# Tuning a nanobody against a bacterial SDR family oxidoreductase

The target is a bacterial oxidoreductase of the short-chain dehydrogenase/reductase (SDR) family, and the sequence used may be only part of the protein.

Target: MCTYVHSGPSSEENGCDSGRDYRLTKGLATELAEYGVRVNAVAPGIIETPLTAPITGNPEWNRAYAERTALGRWAHADEMAGPIVFLASDASSYLTATVIHVDAGWTAIDGRYRPPVA

Starting nanobody: QVQLVESGGGSVQAGGSLRLSCAASGSISSFHWLAWFRQAPGKGREGVAVIHRSPLLFDAVKGRFTISQDNAKNTLYLQMNSLKPEDTAMYYCAADESPDLHLYHVLGLGYDYWGQGTQVTVSS

This is the structural model for those sequences.
Amino acid sequence: MCTYVHSGPSSEENGCDSGRDYRLTKGLATELAEYGVRVNAVAPGIIETPLTAPITGNPEWNRAYAERTALGRWAHADEMAGPIVFLASDASSYLTATVIHVDAGWTAIDGRYRPPVA
Amino acid sequence: QVQLVESGGGSVQAGGSLRLSCAASGSISSFHWLAWFRQAPGKGREGVAVIHRSPLLFDAVKGRFTISQDNAKNTLYLQMNSLKPEDTAMYYCAADESPDLHLYHVLGLGYDYWGQGTQVTVSS
Repeated sequence: MCTYVHSGPSSEENGCDSGRDYRLTKGLATELAEYGVRVNAVAPGIIETPLTAPITGNPEWNRAYAERTALGRWAHADEMAGPIVFLASDASSYLTATVIHVDAGWTAIDGRYRPPVA
Repeated sequence: QVQLVESGGGSVQAGGSLRLSCAASGSISSFHWLAWFRQAPGKGREGVAVIHRSPLLFDAVKGRFTISQDNAKNTLYLQMNSLKPEDTAMYYCAADESPDLHLYHVLGLGYDYWGQGTQVTVSS
């Protein structure tokens, strides 16, 4: 079995339309299914990295972002490994065209409804 | 649609000061994200300062630059003190109306509105 896993922002990040990220995953998954290829995505939340250091290095901003999550904290980069390995393995054999949010509840806290991209 | 226009750039000797202004054609108070980014020739764009409820200053400019806004004048400011030759760059203001925390806005992504830029040149 061949599997493609990609990492992408949740709905508003990178100036990209979040609906396009979901559409890309769904489109590739449907096109490649006949070849036995699954296509899924991981949507990470806030991760401690050199790119996020401007935020984590400011106590007020660091706290605001951490408190925005249900788990109350930033992720270590290694915490993405398990979900990615799961999606790449036969343990996820019936998963395709899906996005798994690994974000400590970020999207769940933000709203009860997520409208389509305008 | 809202337009952003930077001014106040120019040439200055190392150790000098400049104040950049970014005038908005509409109400600046509707923007929950206001920021300054800069780009030196041949380099990528990098963050300088961001406001989302409170200011965030990047390490390269901490203690030297201040970001602020005047809602009555619809203007965003960048006060630049103790300028260094390394601060030489095209400076851009950016704005976005989203009220939510976004990791990518700190990285310079996802802003709907950008100015044309103003050049700052610091000579040694």

The starting site was a mostly helical patch around target W61, lined by target L51, T52, P54, I55, A64, Y65 and R68. The nanobody covered it mainly with CDR2 and CDR3. Numbering is sequential along each chain, with no antibody scheme applied.

However believable they look, all the structures and binding effects here were computed, and none was measured. Each mutant was made from and compared with the template, meaning the best design up to that point. Mutations are always in the nanobody, and target residues are labelled as such.

## 1. L101S

L101S was predicted to bind far more weakly. In the template, this CDR3 leucine lay against target A64, Y65, R68 and W106, while the mutant had no reliable pose. Serine is short and polar, so it probably left that largely hydrophobic pocket unfilled.

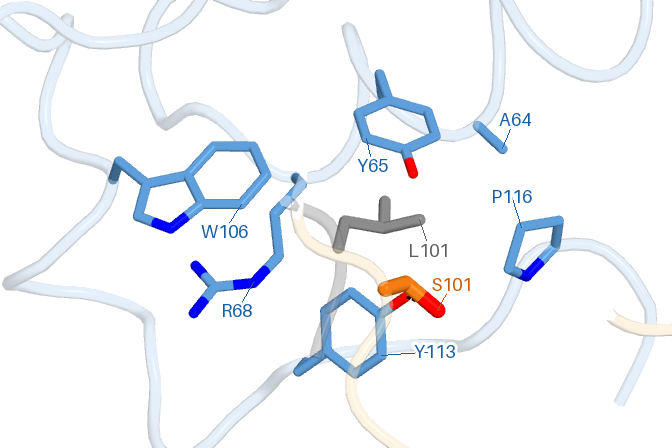
L101S beside target A64, Y65, R68 and W106, with the old side chain gray, the new one orange and target residues blue. Throughout, dashed lines are the polar contacts of just the one model drawn; the text follows the consensus of the predictions, so the two can differ.

## 2. H52Y/V106F

The H52Y/V106F mutant ranked much worse. H52 in CDR2 and V106 in CDR3 had both touched target W61, with V106 also meeting target I55. Larger rings may have crowded this area, but the model could not place the mutant confidently, and either mutation could have been responsible.

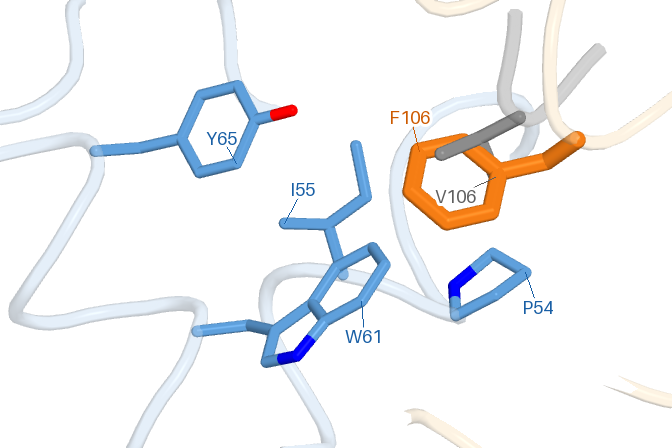
V106F near target P54, I55, W61 and Y65.

## 3. L56M/Y104E/G110P

By the model, L56M/Y104E/G110P was less likely to bind. L56 in CDR2 had rested on target P54, N58 and W61. In CDR3, Y104 had leaned on target N14, which G110 only grazed. No dependable pose emerged. Glutamate might have been repelled by target E12 and E13, or proline might have strained the loop.

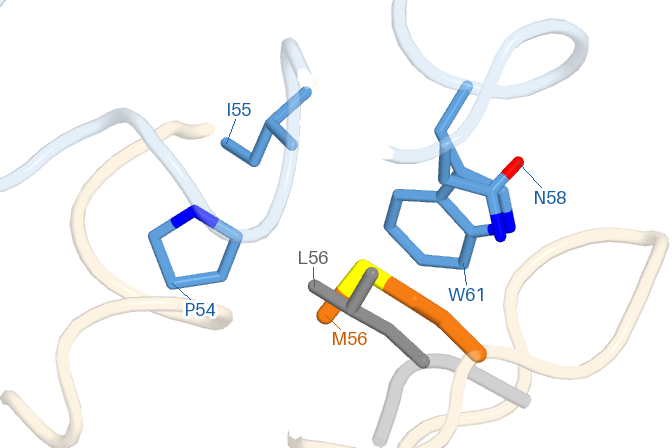
L56M with target P54, I55, N58 and W61.

## 4. S54G/D100E/L109G

S54G/D100E/L109G ranked about level with the template, which was kept. Glycine at CDR2 position 54 gave up the serine's hydrogen bonds to target E60 and W61. In CDR3, E100 still put a negative charge near target D110, G109 lost the leucine's contact with target N14, and L103 shifted from target T52 to I46. The lost contacts seemed dispensable, unless opposing effects cancelled.

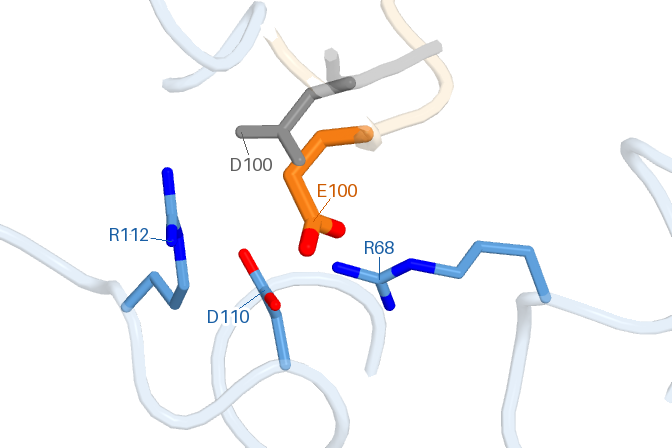
D100E near target R68, D110 and R112.

## 5. F58L/L103F/G110D

F58L/L103F/G110D was expected to be a much weaker binder. F58 in CDR2 had covered target P54, L103 had sat against target T52, and G110 had been at the rim. The mutant could not be placed with confidence. Losing a ring-on-proline contact and adding bulk at 103 were both plausible costs, as was the new charge.

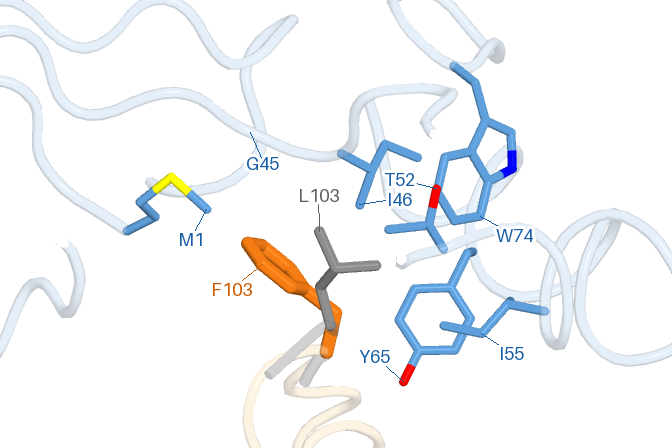
L103F among target I46, T52, I55, Y65 and W74.

## 6. L56Y/L101I/Y104F

L56Y/L101I/Y104F was computed to be strongly unfavorable, and its binding mode was unresolved. It altered the leucine beside target W61, the leucine in the target Y65 pocket and the tyrosine on target N14. Isoleucine is as hydrophobic as leucine but branches closer to the backbone, so shape may have mattered, though the other mutations clouded that reading.

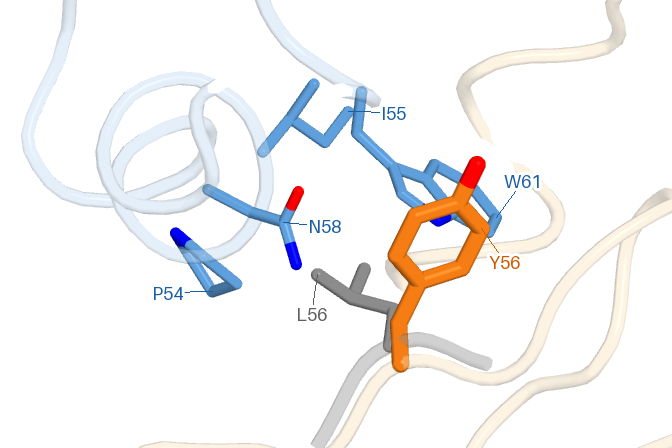
L56Y laid onto the template's pose, near target P54, I55, N58 and W61.

## 7. Y104R

Y104R was predicted to bind more tightly and became the template. Tyrosine's packing on target N14 gave way to light arginine contacts along target E12 through G15, while V106 lost touch with target W61. Such loose contacts explained little, but a positive charge near target E12 and E13 probably helped.

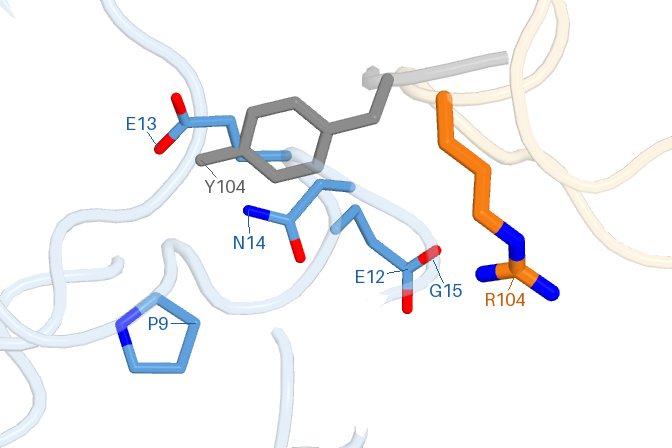
Y104R alongside target E12, E13, N14 and G15.

## 8. H52W/R53N/S54I

The CDR2 mutant H52W/R53N/S54I ranked better and was carried forward. Where H52 had touched target W61, W52 lay on P115 and P116 in the target's C-terminal tail. R53 had lacked a stable partner, whereas N53 met target P115 and hydrogen-bonded to the backbone of target P116. I54 replaced serine's polar contacts with packing on target E60, W61, P116 and V117, plus a backbone hydrogen bond to W61.

Elsewhere, H32 in CDR1 reached target Y113, and P99 in CDR3 gained packing on target R112 and a backbone-to-backbone hydrogen bond with Y113. Together, the mutations appeared to recruit the tail into the interface.

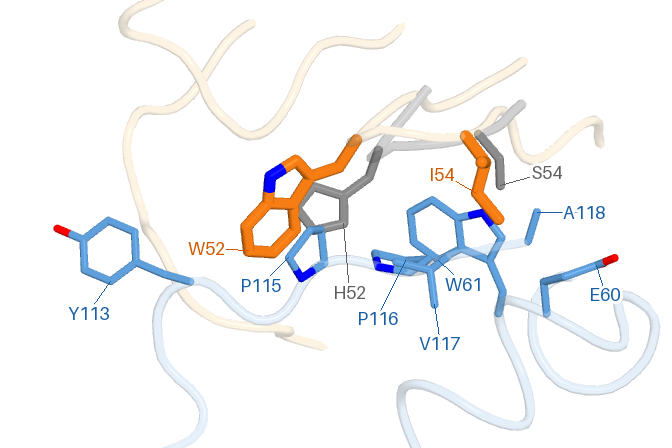
S54I and H52W with target E60, W61, Y113, P115, P116 and V117.

## 9. L56Y/F58L

The model made L56Y/F58L far less likely to bind and found no convincing pose. L56 had been nestled against target I55, N58 and W61, with F58 on target P54. Moving the aromatic ring from 58 to 56 may have overfilled one spot and underfilled the other.

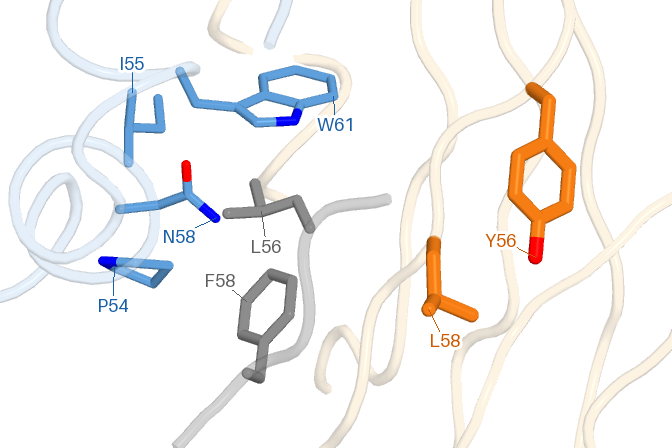
L56Y and F58L overlaid on the template's pose, beside target P54, I55, N58 and W61.

## 10. V50F/L103N/V106I

V50F/L103N/V106I ranked far below the template. V50 in CDR2 had touched target W61, V106 had touched target I55, and L103 had been surrounded by target I46, T52, Y65 and W74. The mutant's placement was uncertain. Asparagine seemed a poor match for that greasy pocket, and the enlarged valine positions may have added crowding.

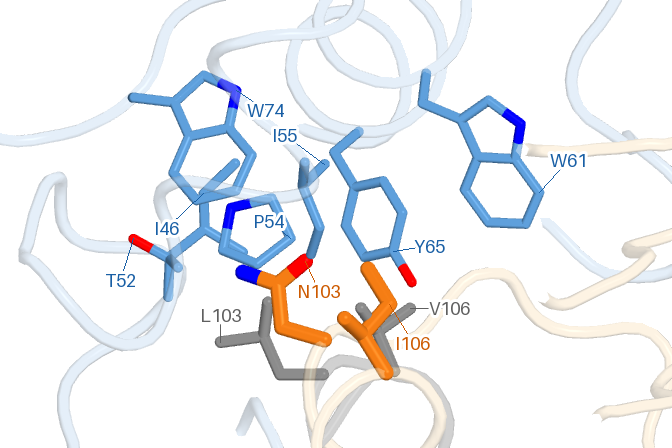
L103N and V106I superimposed on the template's pose, with target I46, T52, I55, Y65 and W74.

## 11. P99E/L103H

Much weaker binding was predicted for P99E/L103H. E99 kept a backbone hydrogen bond to target Y113 but lost proline's packing on target R112 and Y113. H103 retained target Y65 and reached target E12, but left target I46, T52 and W74. Although W52 picked up target Y113, H32 lost it and N53 came off target P115. The polar replacements apparently loosened both the pocket and the tail.

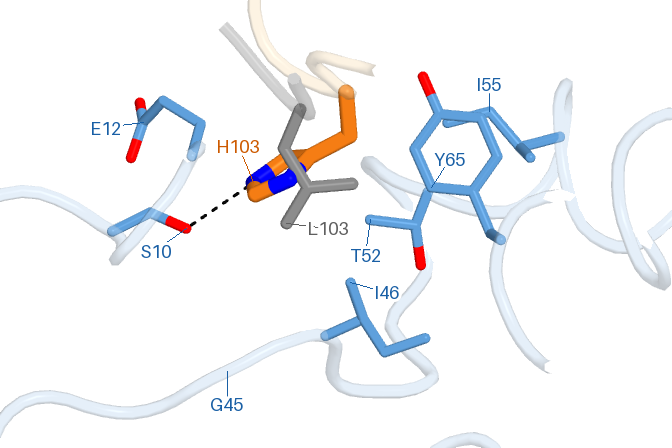
L103H near target E12, I46, T52 and Y65.

## 12. F31L/L109G

F31L/L109G was expected to be a stronger binder and became the new template. Neither position 31 in CDR1 nor 109 in CDR3 touched the target consistently, before or after. L103 gained a backbone hydrogen bond to target E12 and L107 spread onto target T52 and P54, while V50's packing and I54's backbone bond to target W61 disappeared. The benefit was presumably indirect, perhaps through loop shape, and could not be assigned to either mutation.

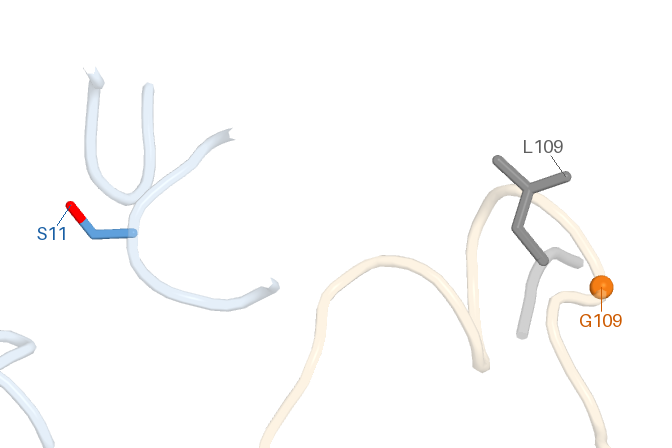
L109G with target S11.

## 13. D100L/L107V

The CDR3 pair D100L/L107V was computed to be highly unfavorable. In this template, D100 formed a salt bridge with target R68, whereas L100 merely brushed target D110 and G111. L107 had spanned target L51, T52, P54 and I55, but the shorter valine reached only L51. P99, L101 and H102 also lost contacts, suggesting that the damage spread along the loop.

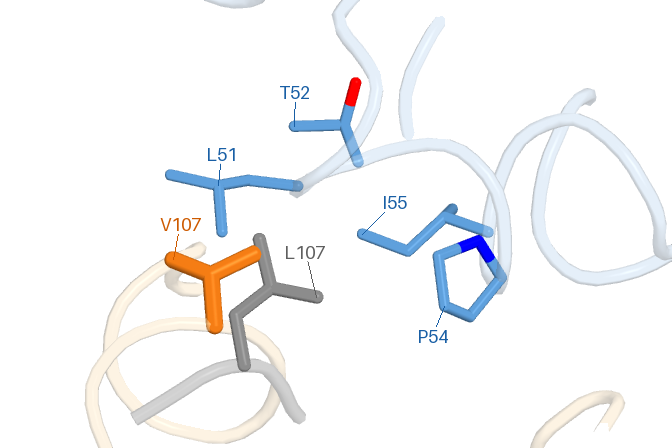
L107V against target L51, T52, P54 and I55.

## 14. W52H

The reversion W52H ranked worse. Histidine still touched target P115 and P116 and regained target W61, but H32 and P99 lost their hold on target R112 and Y113, including the backbone hydrogen bond. This single mutation showed that tryptophan itself mattered in the model, probably because its broad ring held the tail where other residues could reach it.

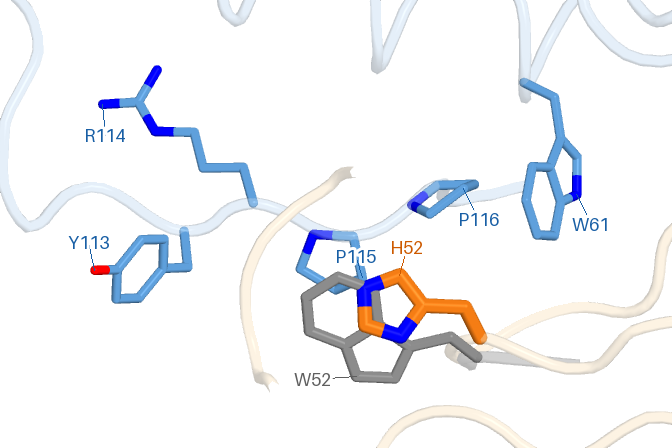
W52H with target W61, Y113, P115 and P116.

## 15. I54H/R104K

I54H/R104K was, by the model, much less likely to bind. H54 kept target E60 and P116 and made a backbone hydrogen bond to target W61, but lost isoleucine's packing on target W61, V117 and A118. R104 had by now settled into a salt bridge and backbone hydrogen bond with target E13, which lysine only skimmed. H32 and P99 also lost packing on the tail, and new contacts from L101 and H102 did not compensate. Positive charge alone may not have sufficed at 104, though I54H could have caused the drop.

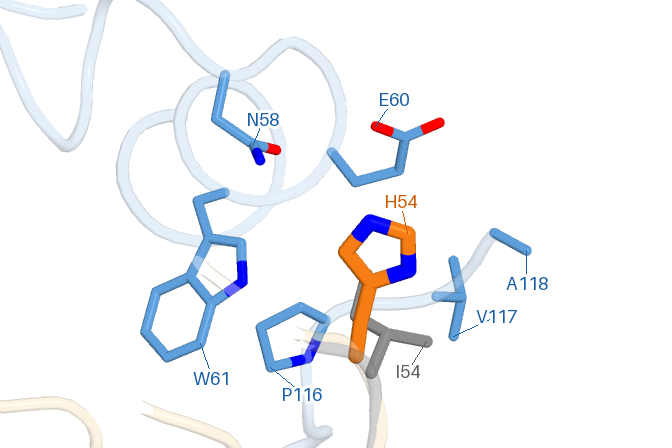
I54H among target E60, W61, P116, V117 and A118.

## 16. P55F/L56F

P55F/L56F was predicted to bind far more weakly, with no trustworthy pose. The backbone of P55 had hydrogen-bonded to target W61, and L56 had fitted against target N58 and W61. Removing proline may have relaxed the CDR2 turn, and adjacent phenylalanines may have been too bulky.

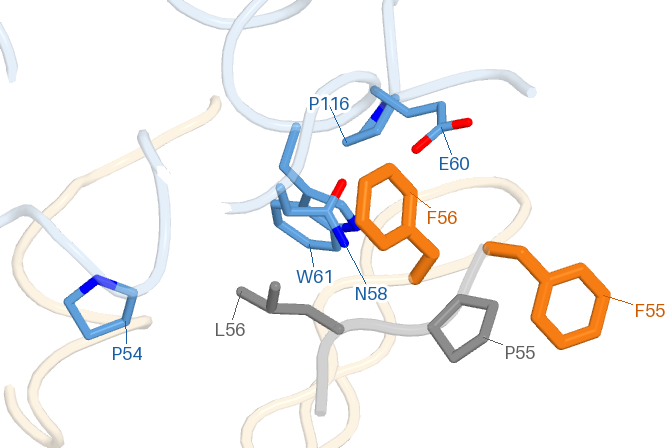
L56F and P55F placed on the template's pose, near target P54, N58, E60 and W61.

## 17. L101A/L103N

L101A/L103N ranked much worse. L101 had contacted target A64, Y65, R68, W106 and P116, while L103 had contacted target E12, I46, Y65 and W74. The model could not settle on a complex, probably because the mutations stripped hydrophobic bulk from both pockets beside target Y65.

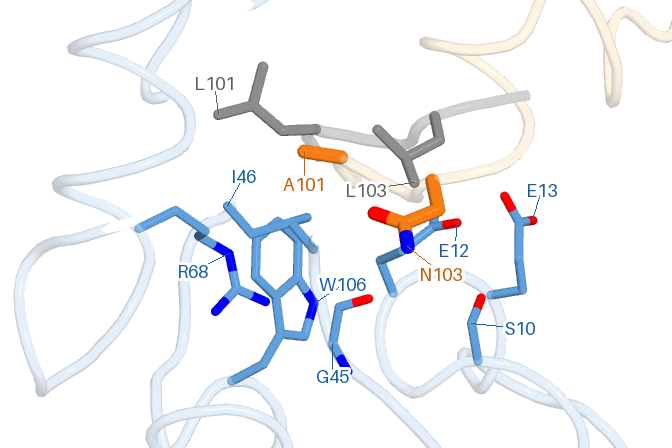
L103N and L101A laid over the template's pose, with target E12, I46, R68 and W106.

## What this target wants

The best design was mutant 12, which carried F31L/H52W/R53N/S54I/Y104R/L109G. It ranked far better than the starting nanobody, and its predicted interface was confident.

Final nanobody: QVQLVESGGGSVQAGGSLRLSCAASGSISSLHWLAWFRQAPGKGREGVAVIWNIPLLFDAVKGRFTISQDNAKNTLYLQMNSLKPEDTAMYYCAADESPDLHLRHVLGGGYDYWGQGTQVTVSS

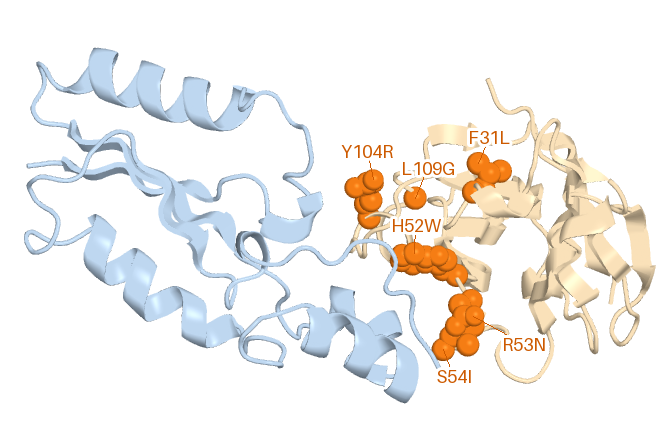
The final complex, with the target pale blue, the nanobody pale orange and side chains that differ from the start as orange spheres.

The predictions favored a hydrophobic core in CDR3, with leucines at 101 and 103 around target Y65 and another at 107 across target L51, T52, P54 and I55. Around target W61, they favored keeping W33, P55, L56 and V106, with F58 on target P54.

The target's tail was best held by tryptophan at 52, accompanied by a hydrogen-bonding asparagine at 53, a hydrophobic isoleucine at 54, and H32 and P99 on target Y113. At the edges, the predictions favored complementary charges, with R104 facing target E13 and D100 facing target R68. L31 and G109 came along without direct contacts.

The changes to avoid, by the model, were small or polar residues at the CDR3 leucines, extra bulk at 50, 55, 56 or 106, and a return to histidine at 52. Only L101S, Y104R and W52H were tested alone, so the other preferences are inferences from combined mutations and modelled contacts.